# Nanobody design against a DUF2218 domain-containing protein

The target, a DUF2218 domain-containing protein from Alphaproteobacteria (possibly one domain of it): MPASVARVAMEQPRRYLGQLCRHFAHRLPVTLAETSGSIAFPAGTCALAAEGDVLALRIEAADPAALPGLEDVVARHLLRFAFRDPPEVSWAREAG

The starting nanobody (VHH): QVQLVESGGGLVQAGGSLRLSCAASGYTISDVAVGWFRQAPGKEREGVAAMNGISGSPLYADSVKGRFTISRDKGKNTVYLQMDSLKPEDTATYYCAAFDPDDIRNPYSHWGQGTQVTVSS

Backbone model:
């Protein structure tokens, strides 16, 4: 399955994981646990994990052309929430 | 009033090149994900090239990798597809599309009307 991965170095990754999941839960199916979560977009899914000082993000989509849009949805919201100290978000695409 | 207008299509011999343009109005395309898609008669529409809005990282279908290059000019609110080493199987209507980050249910919510590319043997 086509995938895009980002390991975002930031303070408080659990806080932002929770904030992202709660934000999207208003409109999309979301699971949220203490250090992990998932968001089900119509075009794909985003798995989130808080690992120390890293927020690990994994987007999967059946159509690889959907990956750039989903990357932007997730990254744009993360950057908006972390506006005081915005992290660098770099996506690496995987062939499945 | 979002409008995307493709141009630059036409008839070209195999091995030739074309550069497609997609000009946006009523919408700022420079910081959102954009993509080029194509559809041949009787086939499903397929993604050809795309780039995200934040880093501009490009993604290509395997069938065009190394031959096509997506780029954008933020100052002109325009996206390009440089198509080199064209093959007859590249013949299709080419569409540009832009992602609306406020419409999380429908990535690539804005589409152009298409431009025809025909590659002769």
């Amino acid at each position: 399955m086509p995938a895009s991965v980002a390991r975002v170095a930031m303070e408080q990754p659990r806080r932002y994981l929770g904030q992202l999941c709660r934000h999207f839960a208003h409109r999309l199916p979301v699971t949220l646990a203490e250090t992990s979560g998932s968001i089900a977009f119509p075009a794909g899914t985003c798995a989130l994990a808080a690992e120390g000082d890293v927020l690990a993000l994994r987007i999967e989509a059946a159509d690889p052309a959907a990956l750039p849009g989903l990357e932007d949805v997730v990254a744009r919201h993360l950057l908006r929430f972390a506006f005081r100290d915005p992290p660098e978000v770099s996506w690496a695409r995987e062939a499945g | 009033q979002v409008q995307l207008v493709e141009s630059g299509g036409g008839l070209v011999q195999a091995g030739g090149s074309l550069r497609l343009s997609c000009a946006a109005s009523g919408y700022t395309i420079s910081d959102v994900a954009v993509g080029w898609f194509r559809q041949a008669p009787g086939k499903e529409r397929e993604g050809v090239a795309a780039m995200n809005g934040i880093s501009g990282s490009p993604l290509y279908a395997d069938s065009v990798k190394g031959r096509f290059t997506i780029s954008r000019d933020k100052g002109k609110n325009t996206v390009y597809l440089q198509m080199d080493s064209l093959k007859p199987e590249d013949t299709a209507t080419y569409y540009c599309a832009a992602f609306d980050p406020d419409d999380i249910r429908n990535p690539y919510s804005h589409w152009g009307q298409g431009t025809q590319v025909t590659v002769s043997s």

The site is mostly helical. On the target, a stretch from P64 to R80 presents small residues followed by acidic E71 and D72 and basic R76. On one side of it lie the target's F24, R27 and L28, and on the other a strand carrying R93. The nanobody's CDR1 meets target D72 and R76, CDR2 spans target P68 to R93, and CDR3 reaches across to target F24.

All structures and binding changes here are a model's predictions, not experimental observations. Each mutant is built on the incumbent, the best design so far, and compared with it. Numbering is sequential along each chain, with no antibody scheme, and residues belong to the nanobody unless assigned to the target.

## CDR2 and CDR3 on the helical face

With I54L and F99L, predicted binding is greatly improved. I54 rested against target D72 and A75, while L54 only grazes them and L79. Where F99 covered target G69 and V73, L99 lies against D72. The S57 side chain gains a hydrogen bond to target R93, and P107 reaches target L70. The leucines may let the loops settle better on the helix, though neither can be credited alone. This mutant becomes the incumbent.

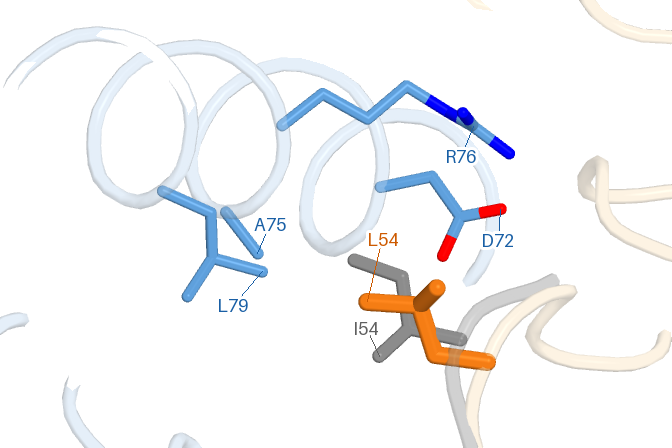
I54L beside target D72, A75, R76 and L79, with the old side chain in gray, the new one in orange and target residues in blue. In every panel, a dashed line is a polar contact in that particular model; the text follows the consensus of the predictions, so the two can differ.

I104P outperforms the incumbent in silico and is kept. Isoleucine touched target F24, R27 and H77; proline retains only F24, while nearby P101 comes against target R76. Since position 104 loses contact, the benefit may come from proline restricting CDR3 to a suitable shape.

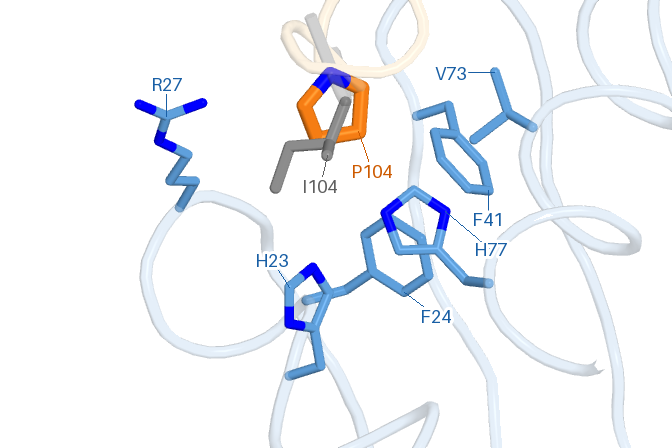
I104P with target F24, R27, V73 and H77.

The pair L99I and Y108L is computed to be strongly unfavorable. The branched I99 trades target V73 for G69 while staying on D72. Y108 lay over target G69 and hydrogen bonded to the backbone of A65 and G69, whereas leucine merely brushes A66. P107 also loses contact with target A43 and G69. This end of CDR3 seems to loosen, but either mutation could be responsible.

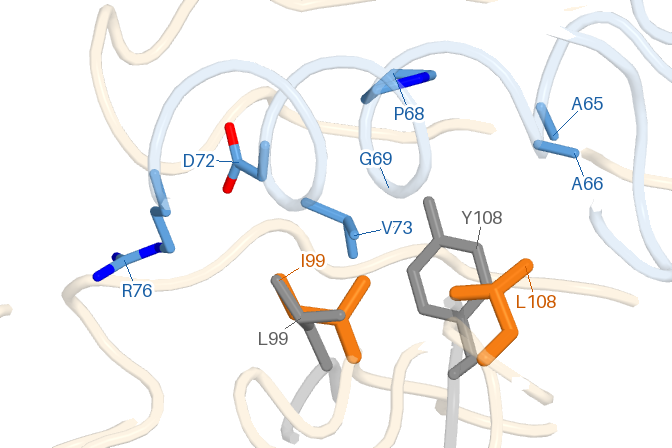
L99I and Y108L near target A65, A66, G69, D72 and V73.

## CDR2 side chains and the charges of CDR3

N52Y with R105P greatly reduces predicted binding. The model cannot place this mutant reliably, so its contacts are unknown. In the incumbent, N52 hydrogen bonds to target E71, and R105 lies against target R27, L28 and P42. A bulky ring at 52 or a further proline in CDR3 could each disturb the fit.

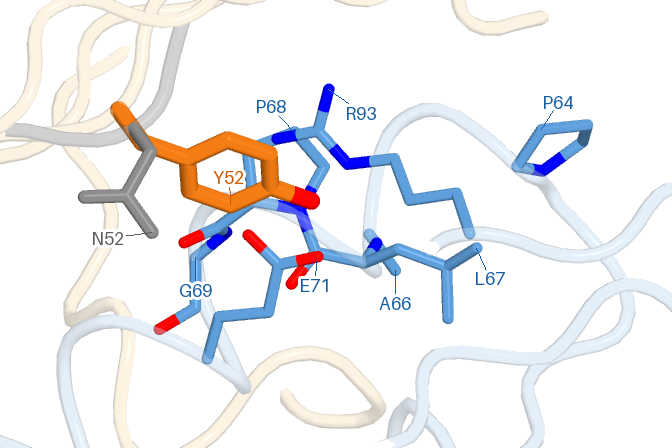
N52Y, with the mutant laid onto the earlier design's pose, near target P68, E71 and R93.

The triple mutant L59F, P101R, D102R underperforms in silico. F59 keeps target P64 and P68, exchanging L67 and R93 for A65. P101 leaned on target R76, and R101 now puts a positive charge beside it. Position 102 hardly reaches target R27 either way, and G53 loses its backbone hydrogen bond to target D72. Repulsion from this arginine-rich part of the target is a plausible cause, which leaves the effect of F59 open.

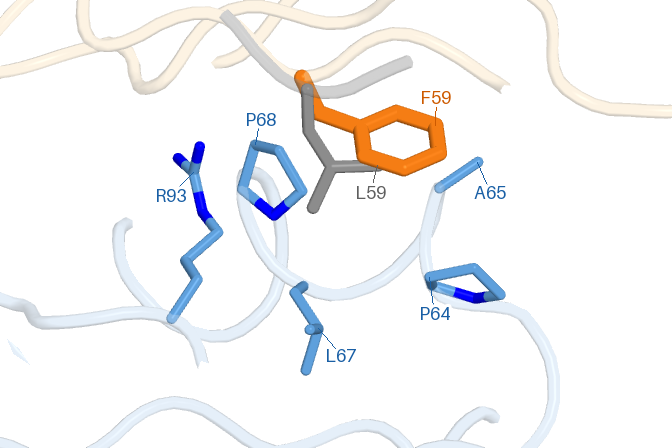
L59F among target P64, A65, L67, P68 and R93.

Predicted binding is also reduced by L59V with Y108F. The shorter valine still meets target P64 and P68 but falls short of L67 and R93. F108 stays over target G69, though without a hydroxyl it cannot hydrogen bond to the helix backbone. L99 and P101 lose their contacts with target D72 and R76, respectively. Both mutations remove interactions, and this mutant cannot separate them.

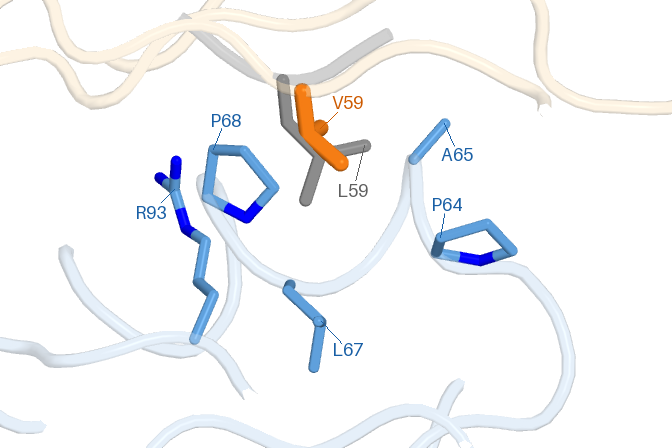
L59V facing target P64, L67, P68 and R93.

Combining A50V and R105E is computed to be unfavorable. V50 touches target A65 and P68, just as alanine did. E105 replaces a like-charge encounter with target R27 by a salt bridge, but gives up P42. Meanwhile A33 and L99 come away from target D72, and P101 from R76. The extra bulk at 50 may shift the nanobody on the helix; whatever the cause, an attractive new charge pair does not secure a better design.

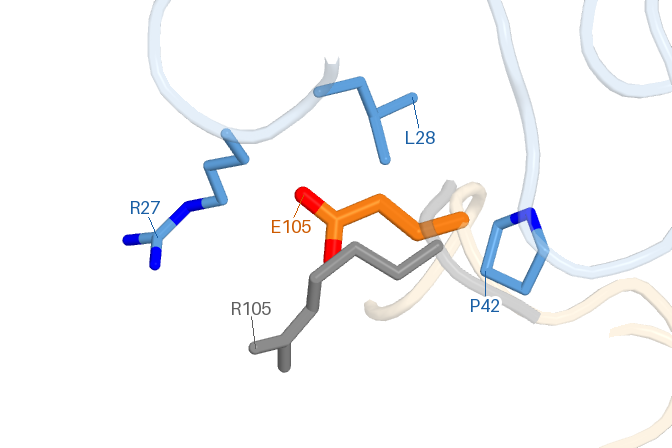
R105E next to target R27, L28 and P42.

The N52H, L54K mutant underperforms by a wide margin in silico. No dependable bound structure emerges. The mutations replace the amide that bonded to target E71 and put a charge where leucine lay against target A75 and R76. Lysine could be repelled by that arginine, but this is conjecture, and the incumbent stays.

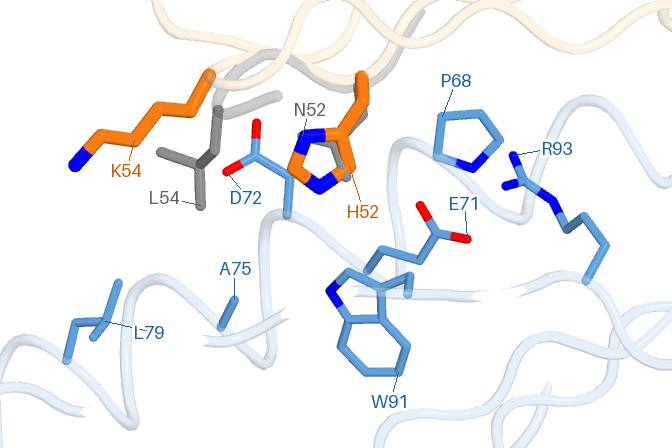
N52H and L54K near target P68, E71, D72, A75 and L79.

## The target's R93 strand and F24 patch

Together, S57T, P58A and N106Y improve predicted binding. Positions 57 and 58 keep their backbone hydrogen bonds to target R93, although T57 rests against it where serine made a side-chain hydrogen bond. N106 had no stable partner, but Y106 nestles among target F24, L28, F41 and V73. D102 also gains a salt bridge to target R80, while P104 leaves target F24. Covering that hydrophobic patch with an aromatic ring is the likeliest source of the gain, though it is not tested alone. All three mutations enter the incumbent.

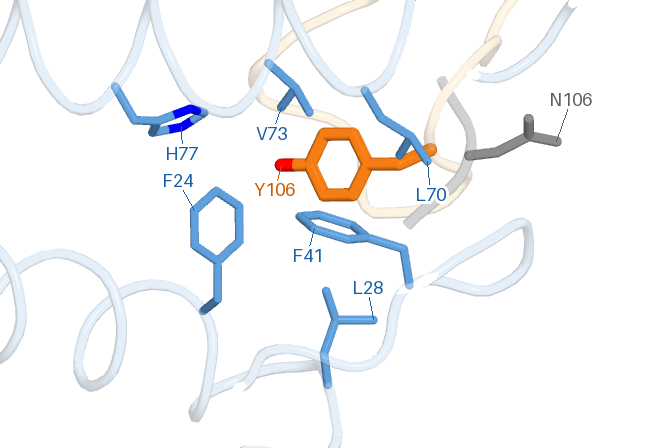
N106Y among target F24, L28, F41 and V73.

D31S plus N52A is computed to be highly unfavorable. S31 preserves the backbone hydrogen bond to target R76 but removes a negative charge from its vicinity. A52 still touches target P68 and cannot hydrogen bond to E71. The T57 backbone also loses its bond to target R93, suggesting that CDR2 is less well seated.

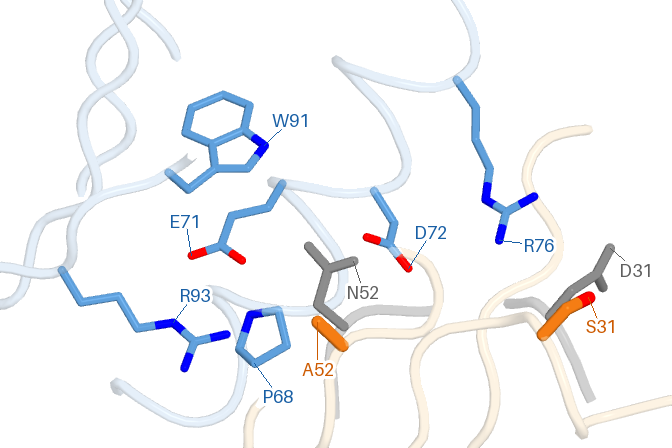
N52A and D31S with target P68, E71, D72 and R76.

A mutant carrying T57S and L59F outperforms the incumbent in silico and replaces it. The restored serine regains its side-chain hydrogen bond to target R93. F59 again lies across target P64, A65 and P68, giving up L67 and R93, and such small residues can offer a good seat for a flat ring. Either mutation may supply the gain. The result does suggest that the two arginines were the burden in the earlier L59F mutant.

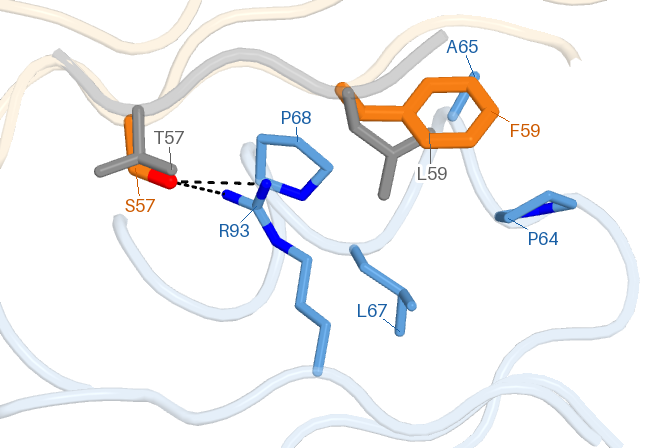
L59F and T57S beside target P64, A65, P68 and R93.

## CDR1 and the edge of CDR3

Predicted binding is sharply reduced when V32E is paired with D102S. Position 32 makes only glancing contact with target D72 and R76, before and after. D102 had a salt bridge to target R80 and a backbone hydrogen bond to target R27, while serine holds no lasting contact. L54 and L99 also slip off target D72, and F59 off P68.

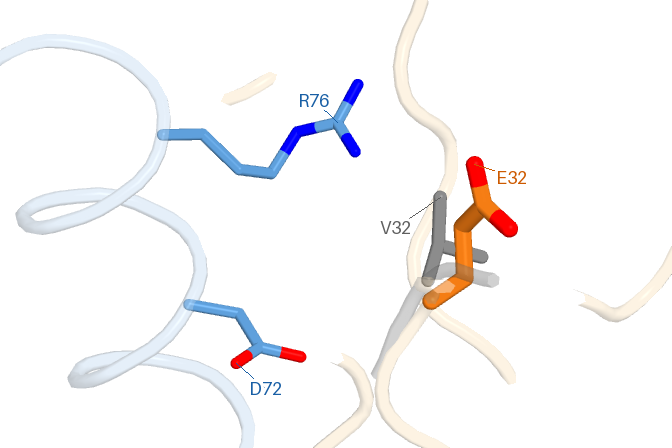
V32E, from the double mutant, near target D72 and R76.

V32E alone is likewise computed to be strongly unfavorable, so the previous loss need not depend on D102S. The side chain remains at the fringe of target D72 and R76, while L54 loses target D72 and P101 its backbone hydrogen bond to target H77. These contacts explain little. Valine may support the shape of CDR1, or glutamate may sit poorly near the target's D72.

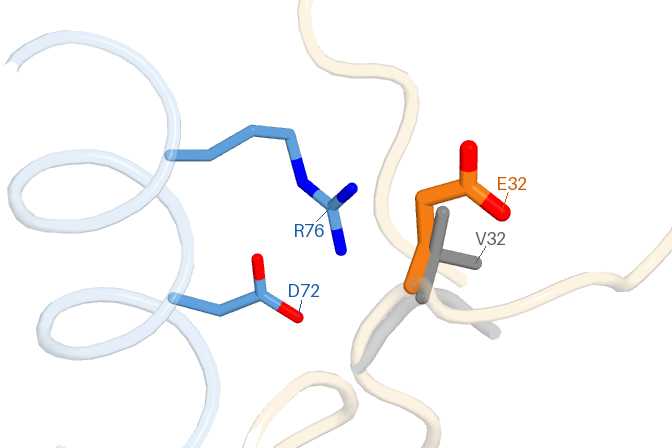
V32E on its own, with target D72 and R76.

With N52K, F59M and Y106F, predicted binding is heavily reduced. The bound arrangement is too uncertain to read. The mutations alter the partner of target E71, the ring over target P64 and P68, and the tyrosine in the target's F24 patch. Y106F is chemically the mildest, but the blame cannot be assigned.

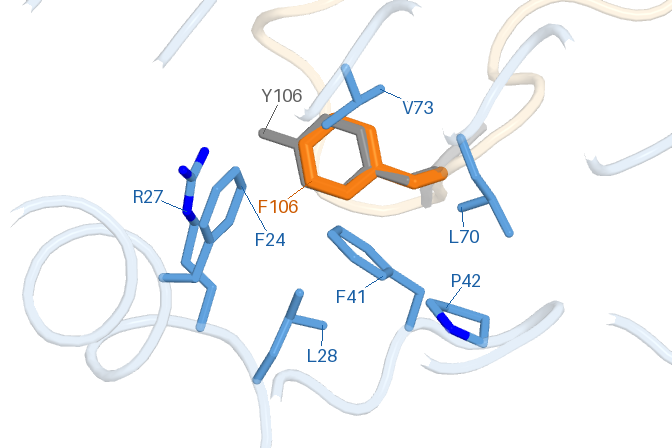
Y106F amid target F24, L28, F41 and V73.

D31S with S57P falls far behind the incumbent in silico. Once more, S31 keeps the backbone bond to target R76. P57 retains a backbone bond to target R93 and rests against it, but lacks the serine hydroxyl. A58 loses its own bond to that arginine, and L54 leaves target D72 and R76. Proline may distort this segment of CDR2, although the lost charge at 31 could also contribute.

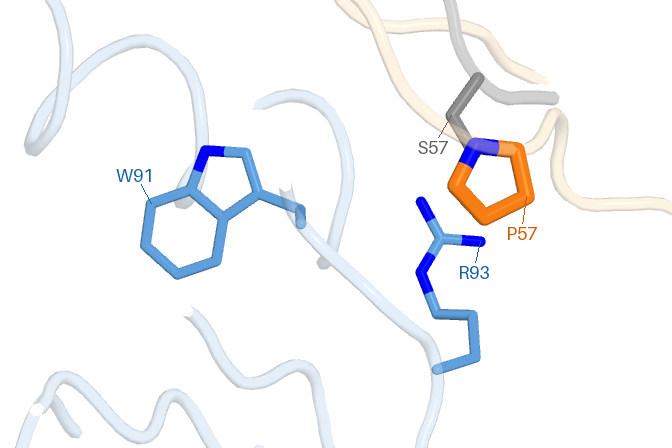
S57P beside target W91 and R93, with the old binder laid onto the new pose.

## Around the target's A65 to D72 segment

N52Y by itself greatly reduces predicted binding. Tyrosine reaches more of the target than asparagine did, touching P68, E71, D72 and W91 and hydrogen bonding to W91. Yet the hydrogen bond to target E71 disappears, as do the S57 backbone bond to target R93 and the contact of L54 with target D72. The ring appears to make its contacts at the expense of the rest of CDR2.

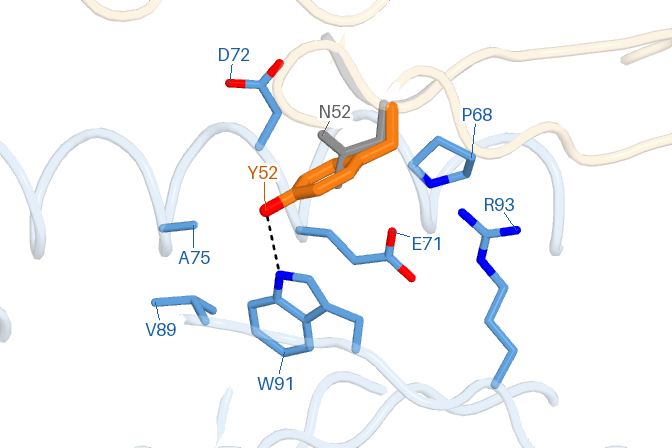
N52Y among target P68, E71, D72 and W91.

The D31L, P107Y mutant is computed to be very unfavorable. L31 maintains the backbone bond to target R76, again without the negative charge. P107 fitted against target A66, G69 and L70, whereas tyrosine meets A43 instead. A33 and L99 both lose their hold on target D72. The ring may be too large for the spot proline occupied, but its effect is entangled with that of D31L.

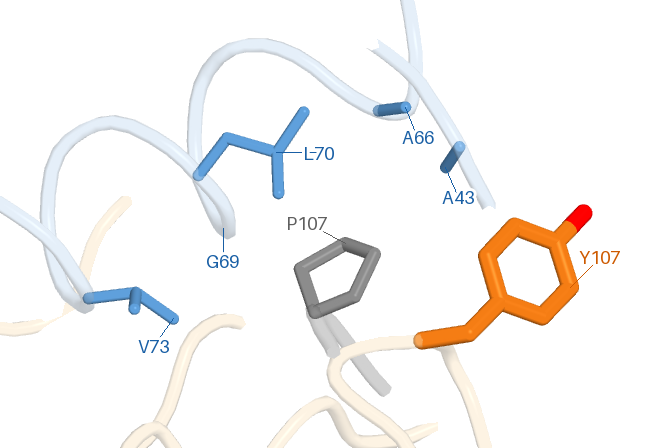
P107Y with target A43, A66, G69 and L70.

Y108F alone leaves predicted binding essentially unchanged, and the incumbent is retained. The hydrogen bonds to the backbone of target A65 and G69 vanish, and the ring only skims A65, while N52 gains contact with target D72. The hydroxyl therefore seems dispensable here. That points to L59V in the earlier L59V, Y108F mutant, although the background differed.

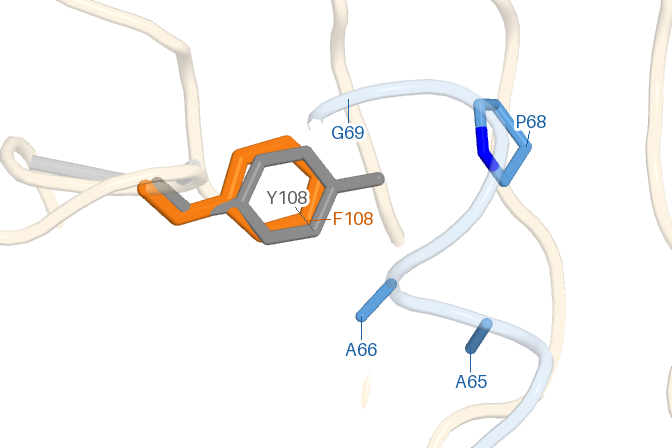
Y108F near target A65, A66, P68 and G69.

N52S with A58P underperforms badly in silico. Serine hydrogen bonds to target D72, abandoning the P68 contact and the E71 bond of asparagine. P58 keeps the backbone bond to target R93. In CDR3, D102 loses its salt bridge to target R80 and P101 its bond to target H77. Proline at 58 was present in earlier incumbents, so N52S is the stronger suspect.

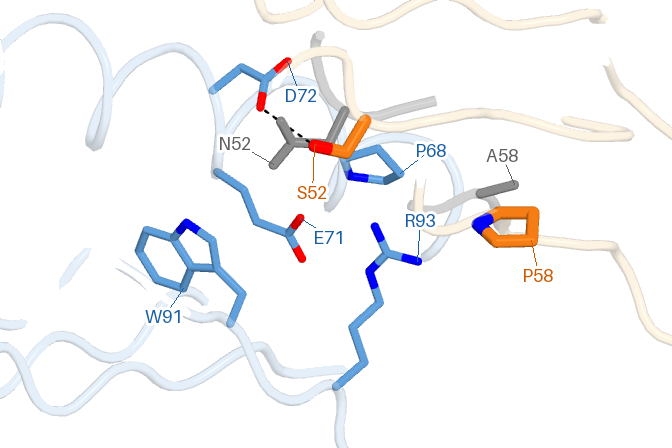
N52S and A58P with target P68, E71, D72 and R93.

## The interface as a whole

The best design is the incumbent established by T57S and L59F. It differs from the start by I54L, P58A, L59F, F99L, I104P and N106Y. Its interface is modelled with confidence, and its predicted binding is greatly improved over the starting nanobody.

Its sequence: QVQLVESGGGLVQAGGSLRLSCAASGYTISDVAVGWFRQAPGKEREGVAAMNGLSGSAFYADSVKGRFTISRDKGKNTVYLQMDSLKPEDTATYYCAALDPDDPRYPYSHWGQGTQVTVSS

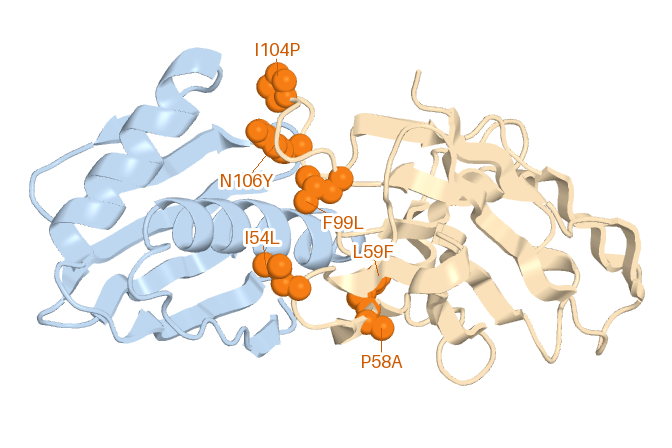
The whole final complex, with the target in pale blue, the binder in pale orange and side chains that differ from the start as orange spheres.

The predictions favor a binder that holds the target's central helix and both its flanks. In CDR2, they favor asparagine at 52, bonded to target E71. Every mutant replacing it, with a larger or smaller residue, fares much worse, though only tyrosine is tested alone. Serine at 57 and the backbone at 57 and 58 engage target R93, while leucine at 54 and phenylalanine at 59 provide nonpolar contact with the helix.

In CDR3, the favored pattern is leucine at 99 against target D72 and V73, proline at 104 and 107, and tyrosine at 106 in the hydrophobic patch of target F24, L28, F41 and V73. Aspartate at 102 complements target R80, and position 108 accepts either tyrosine or phenylalanine. In CDR1, the backbone at 31 and 33 bonds to target R76 and D72, and the favored designs keep D31 and V32.

The clearest things to avoid are tyrosine at 52 and glutamate at 32. Evidence from combined mutations also argues against positive charge near the target's arginines, a shorter side chain at 59, proline at 57 and added bulk at 50 or 107. A new contact is worth little in these predictions if the neighboring loop residues lose their hold on the target.